Side-chain replacements in a nanobody against a coenzyme F420:L-glutamate ligase-like protein

An arginine, set between a histidine and a proline near the start of the target chain, is the most distinctive residue of the site considered here. The target is a coenzyme F420:L-glutamate ligase-like domain-containing protein from Bacillota, possibly represented by a single domain. Every structure and every effect on binding reported below comes from computation, not experiment.

Target sequence: MFAHRPKQKSPTRIIDDQVYLRVLITTHRIASGENFLEIVKRYSQDSLQPGDIVVVSSGAVRAASGADVDLGALVSAMSRILGVQSCVARADSRGHVEILAHTPAVDKLLMKQVLLDNPLGEEGSFTPLCLVRKTDHEEGKEQA

Starting nanobody: EVQLVESGGGLVQAGGSLRLSCVASGIDIENNVMAWYRQPPGNERDWVATIGRKVAAYADSVKGRFTVSRDNAKNTLYLQMNSLEPEDTATYYCWDDDNGIWGQGTLVTVSS

Residues are numbered sequentially along each chain, without an antibody numbering scheme. Replacements are always in the binder, and each round modifies the running best. Initially this is the starting nanobody, which cannot be placed reliably on the target.

Round 1 combines T50R in CDR2 with D97A in CDR3, where neither original residue has an established contact. The pair is a predicted loss for binding. It shifts the binder toward positive charge, but the placement stays uncertain and neither replacement can be blamed alone.

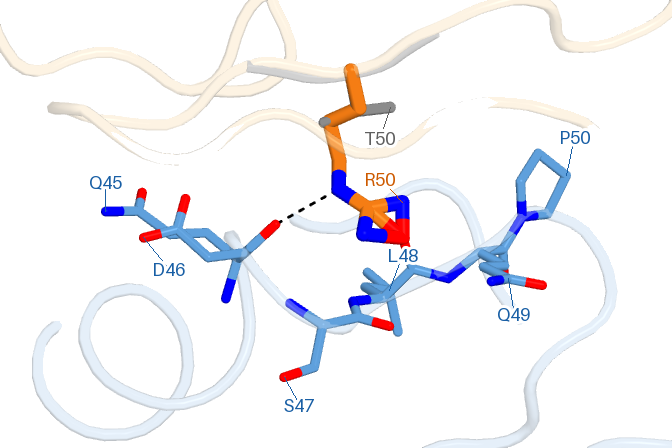
T50R near target D46, S47 and L48, with the old binder laid onto the new pose, the old side chain gray, the new one orange and target residues blue. Throughout, dashed lines are the polar contacts of just the one model drawn; only those that persist from model to model count as bonds in the text.

Round 2 makes V55L in CDR2, at a valine with no known partner. The computed consequence is weakened binding. Leucine is also hydrophobic but reaches farther, and no dependable contacts show why that matters.

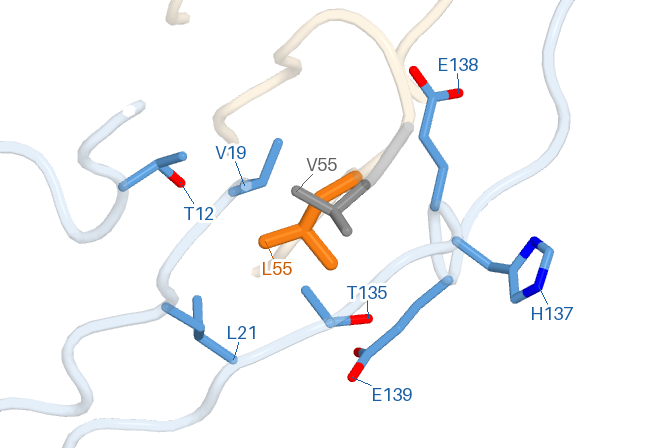
V55L with target T12, V19 and H137, the old binder overlaid on the new pose.

Round 3 introduces A35M in CDR1, where the alanine's contacts are undefined. Relative to the running best, it weakens the modelled association. The long methionine may be hard to accommodate, although the model is too uncertain to show this.

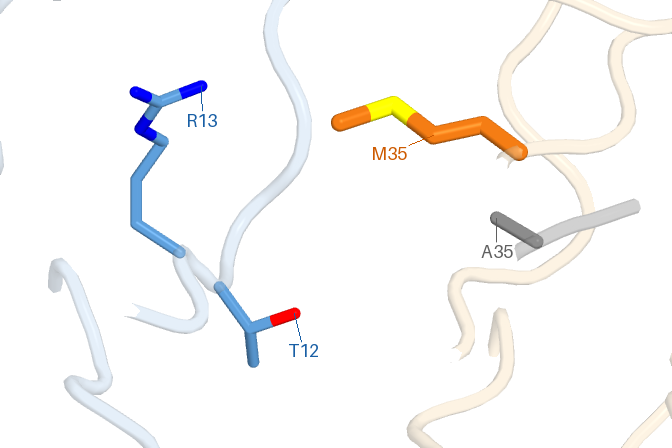
A35M with target T12 and R13.

Round 4 tests G52K + Y58E, at CDR2 positions with no assignable contacts. The calculations indicate that the pair disfavors complex formation. It adds opposite charges while removing a flexible glycine and an aromatic ring, effects that cannot be separated.

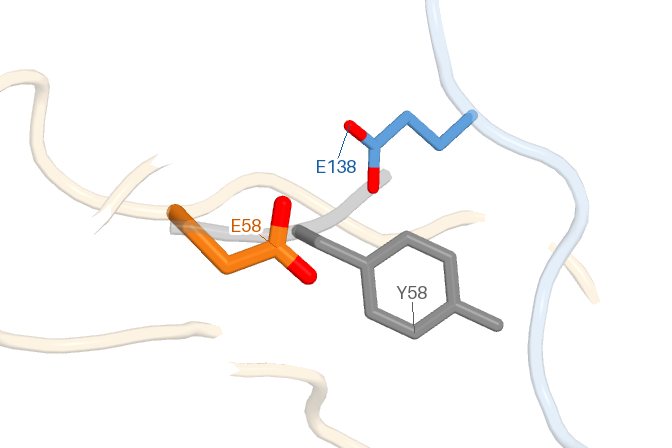
Y58E with target E138.

Round 5 makes V33F in CDR1, at a valine whose partners are unresolved. Carrying it, the binder is predicted to be impaired in binding. The ring adds considerable bulk, but no trustworthy interface emerges to explain the result.

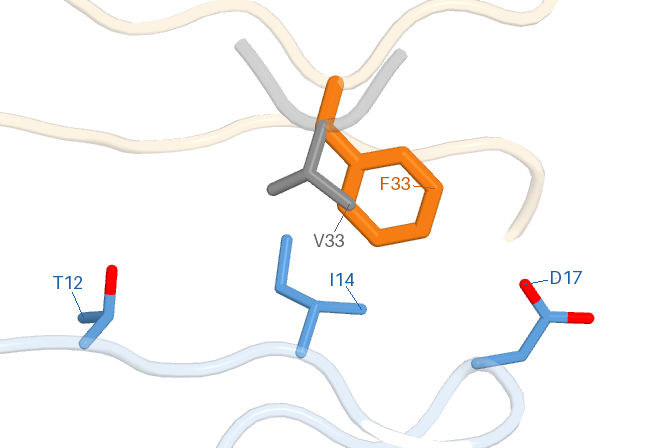
V33F with target T12, I14 and D17.

Round 6 pairs R53K + V55K in CDR2, again without known contacts. This is a computed loss for binding. One replacement keeps a positive charge and the other puts charge in place of a hydrophobic group, and either could be responsible.

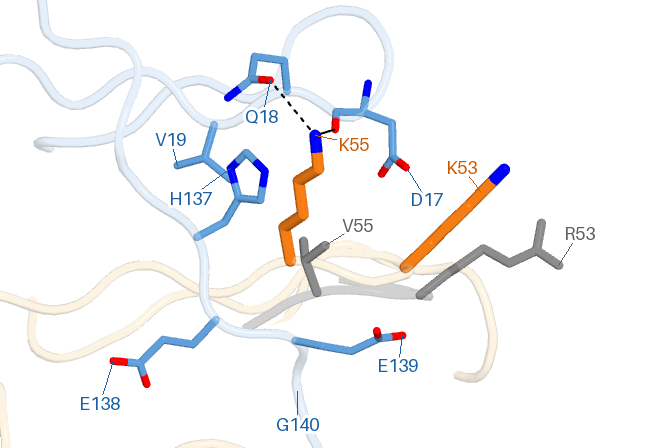
R53K + V55K with target D17, V19 and E139.

Round 7 applies G52S + D97G to a CDR2 glycine and a CDR3 aspartate, both lacking defined partners. The expected consequence is weakened binding. Both replacements can alter loop flexibility and the second removes a charge, but the binder's position remains unsettled.

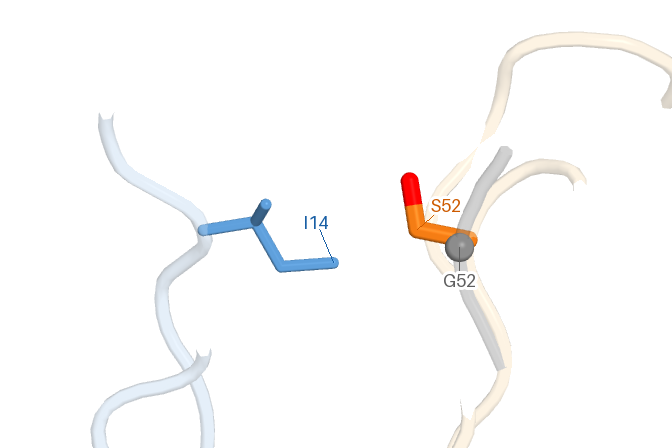
G52S with target I14, the old binder overlaid on the new pose.

Round 8 shortens a CDR2 residue of unknown contacts with I51V. Relative to the running best, the predicted association barely changes, and the replacement is not kept. Valine preserves the branched, hydrophobic character of isoleucine, which may be why it is tolerated.

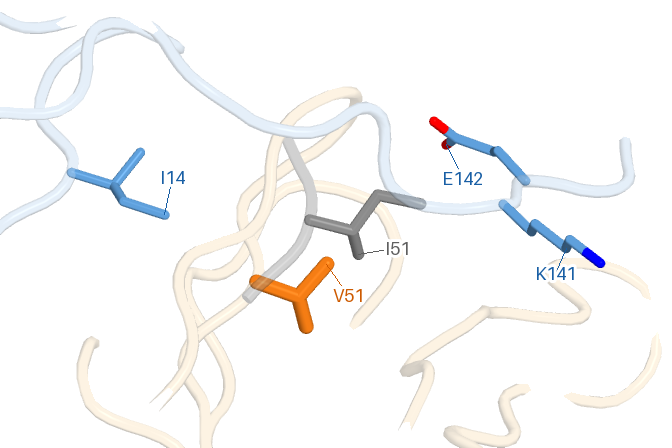
I51V with target I14, K141 and E142.

Round 9 enlarges two small CDR2 residues, neither with an established partner, through G52D + A56F. The calculations indicate that this disfavors complex formation. There is still no credible placement from which to judge the new charge or the new ring.

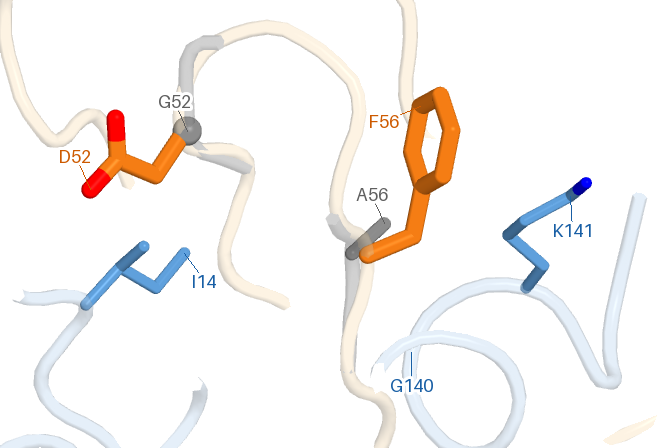
G52D + A56F with target I14, G140 and K141, the old binder overlaid on the new pose.

Round 10 changes the same glycine alone, with G52L. Carrying it, the binder is impaired in modelled binding. Contacts remain undefined, but every variant at position 52 has fared worse, suggesting a need for glycine's small size or backbone freedom. Only this round isolates the position.

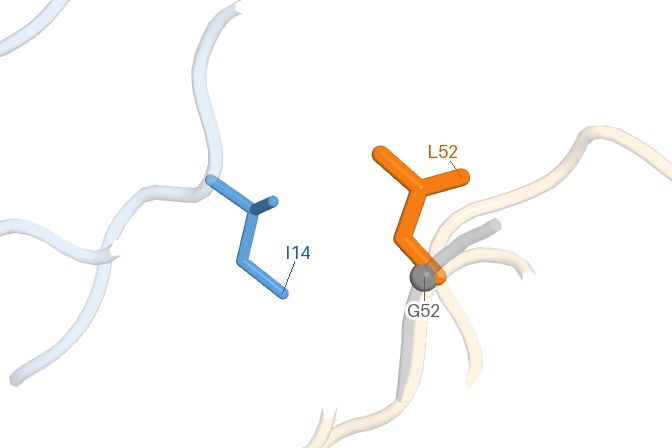
G52L with target I14, the old binder overlaid on the new pose.

Round 11 makes A56T at the CDR2 alanine, whose partners are still unknown. It is predicted to be roughly binding-neutral and is not carried forward. A small polar side chain seems acceptable here, though it does not settle the binder's placement.

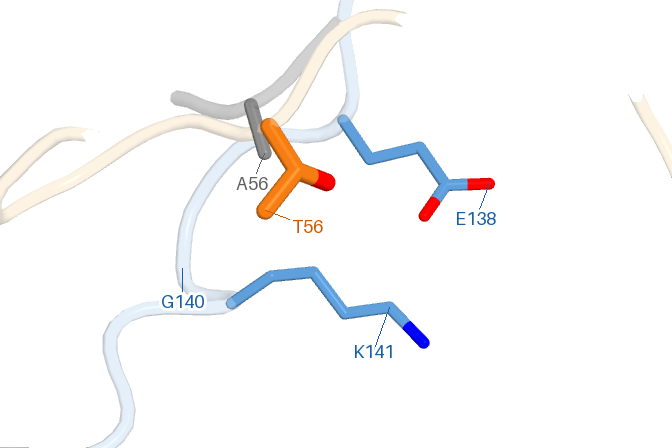
A56T with target E138, G140 and K141.

Round 12 returns to the CDR1 valine, still without assigned contacts, with V33L. The computed consequence is weakened binding. No reliable contacts appear, but leucine and phenylalanine together suggest that position 33 has little room beyond valine.

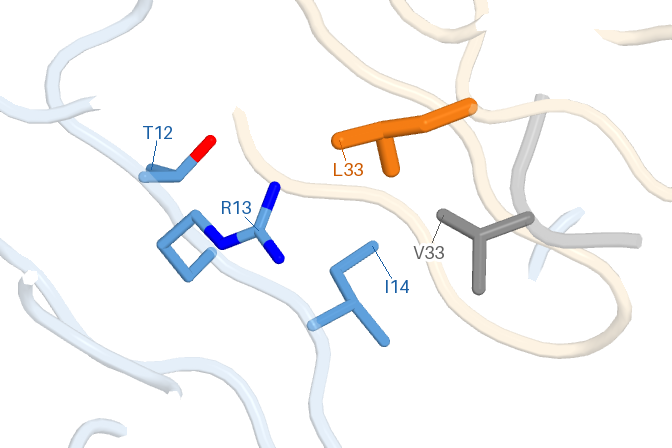
V33L with target T12, R13 and I14.

Round 13 combines V55E in CDR2 with D97Y in CDR3, where the original contacts are unresolved. Relative to the running best, the pair weakens the predicted association. The uncertain model offers no explanation, and the starting nanobody remains the running best.

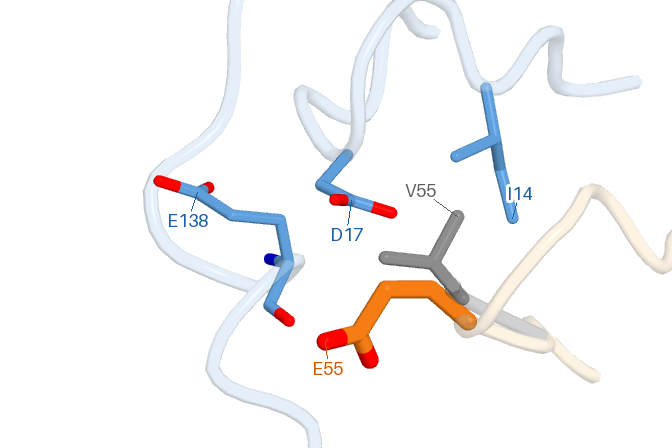
V55E with target I14, D17 and E138, the old binder overlaid on the new pose.

Round 14 combines K54T in CDR2 with G100E in CDR3, where neither original residue has a defined partner. The calculations indicate that the pair strongly favors complex formation, and it becomes the running best. The binder now adopts a well-defined position. Its T54 rests against target D17 and hydrogen bonds to it through both backbone and side chain, while its E100 lies along target R5 and forms a salt bridge. A short hydroxyl donor suits an aspartate and a carboxylate suits an arginine, so the two loops plausibly anchor separate parts of the site. Neither replacement is tested alone, so the credit belongs to the pair.

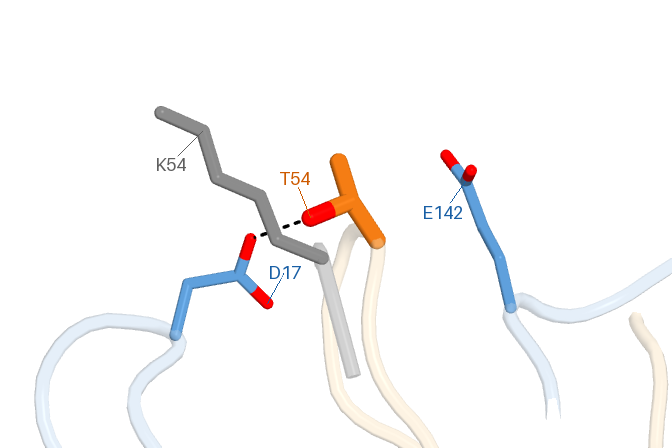
K54T with target D17 and E142, the old binder overlaid on the new pose.

Round 15 makes V55I in CDR2, where the valine now nestles against target I14, D17, V19 and H137. Carrying it, the binder is severely impaired in predicted binding. The well-defined placement is lost, although isoleucine is only one carbon larger. A snug fit around valine is the likely reason, consistent with the earlier loss for leucine and with the paired lysine and glutamate variants, all of which are larger.

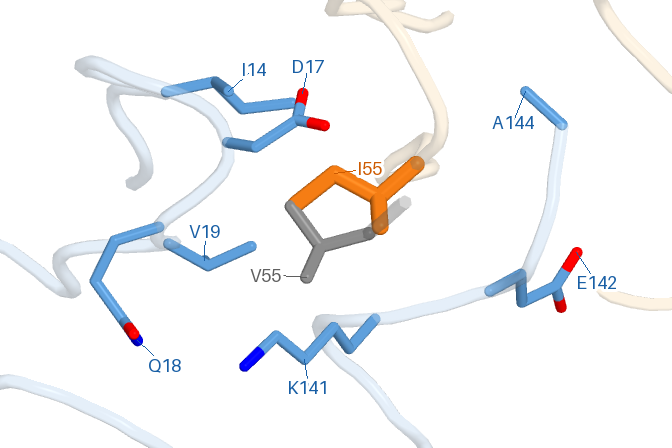
V55I with target I14, D17 and V19.

Round 16 makes A57T in CDR2, where the alanine touches target T12. The replacement is a large predicted gain for binding and joins the running best. The threonine keeps that contact, adds a hydrogen bond to T12 and reaches target V19. Its hydroxyl and methyl groups appear well matched to a spot where a polar residue neighbors a hydrophobic one.

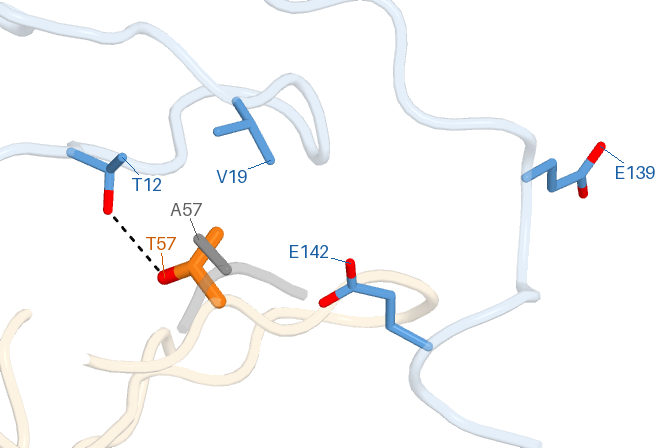
A57T with target T12 and V19.

Round 17 tests T57V, replacing the threonine that hydrogen bonds to target T12 and lies against T12 and V19. The computed consequence is weakened binding, so threonine stays. Valine retains the V19 contact but loses those with T12. Because the two side chains have nearly the same shape, the hydroxyl probably accounts for threonine's advantage.

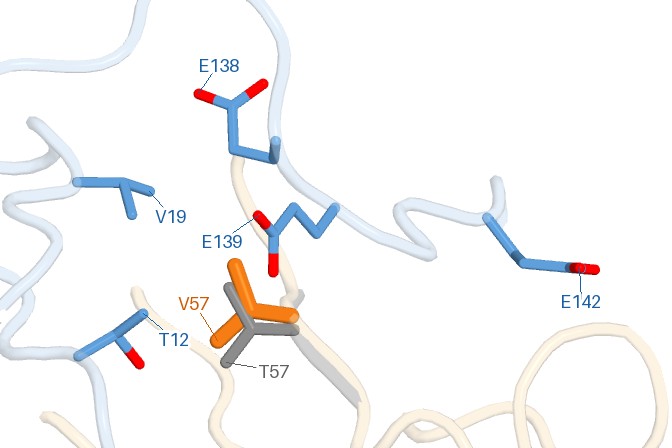
T57V with target T12 and V19.

The best design overall is that of round 16, carrying K54T + A57T + G100E. It has a confidently modelled interface and is predicted to bind far better than the starting nanobody.

Final nanobody: EVQLVESGGGLVQAGGSLRLSCVASGIDIENNVMAWYRQPPGNERDWVATIGRTVATYADSVKGRFTVSRDNAKNTLYLQMNSLEPEDTATYYCWDDDNEIWGQGTLVTVSS

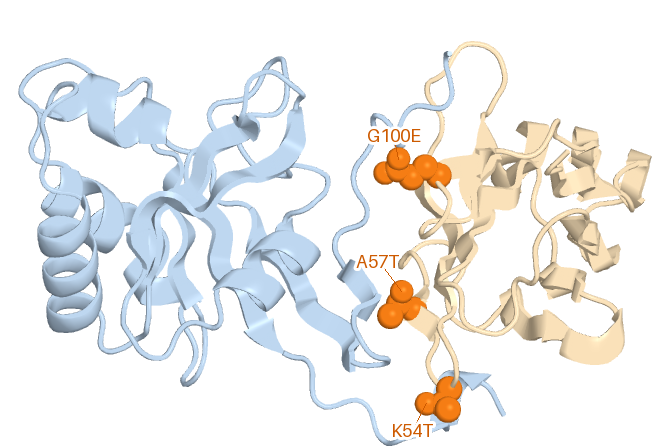
The whole final complex, with the target pale blue, the binder pale orange and the side chains that differ from the start as orange spheres.

The predictions favor a binder that meets the target's basic N-terminal stretch with acidic and aromatic side chains. Binder E100 and D97 form salt bridges with target R5, and D97 also pairs with R13. Every design that replaces D97 fares worse, though always alongside another change. Binder W95, Y37 and W102 gather around target P6, W47 lies against S10 and P11, and E44 pairs with K7. These aromatic and framework contacts are seen in the model but untested by replacement.

Along the target's strand residues and the adjoining loop, the predictions favor compact side chains. Position 54 suits a short hydrogen-bond donor facing target D17, with the backbones of binder R53 and T54 also bonding to that aspartate. Position 57 calls for threonine, offering a hydroxyl to T12 and a contact to V19. Binder V55 fits against I14, D17 and V19, while V33 and T50 also cover I14. The changes to avoid are added bulk at binder positions 33, 35, 52 and especially 55, and loss of the hydroxyl at 57. The evidence is firmest at 55 and 57, which are tested singly against a well-defined interface.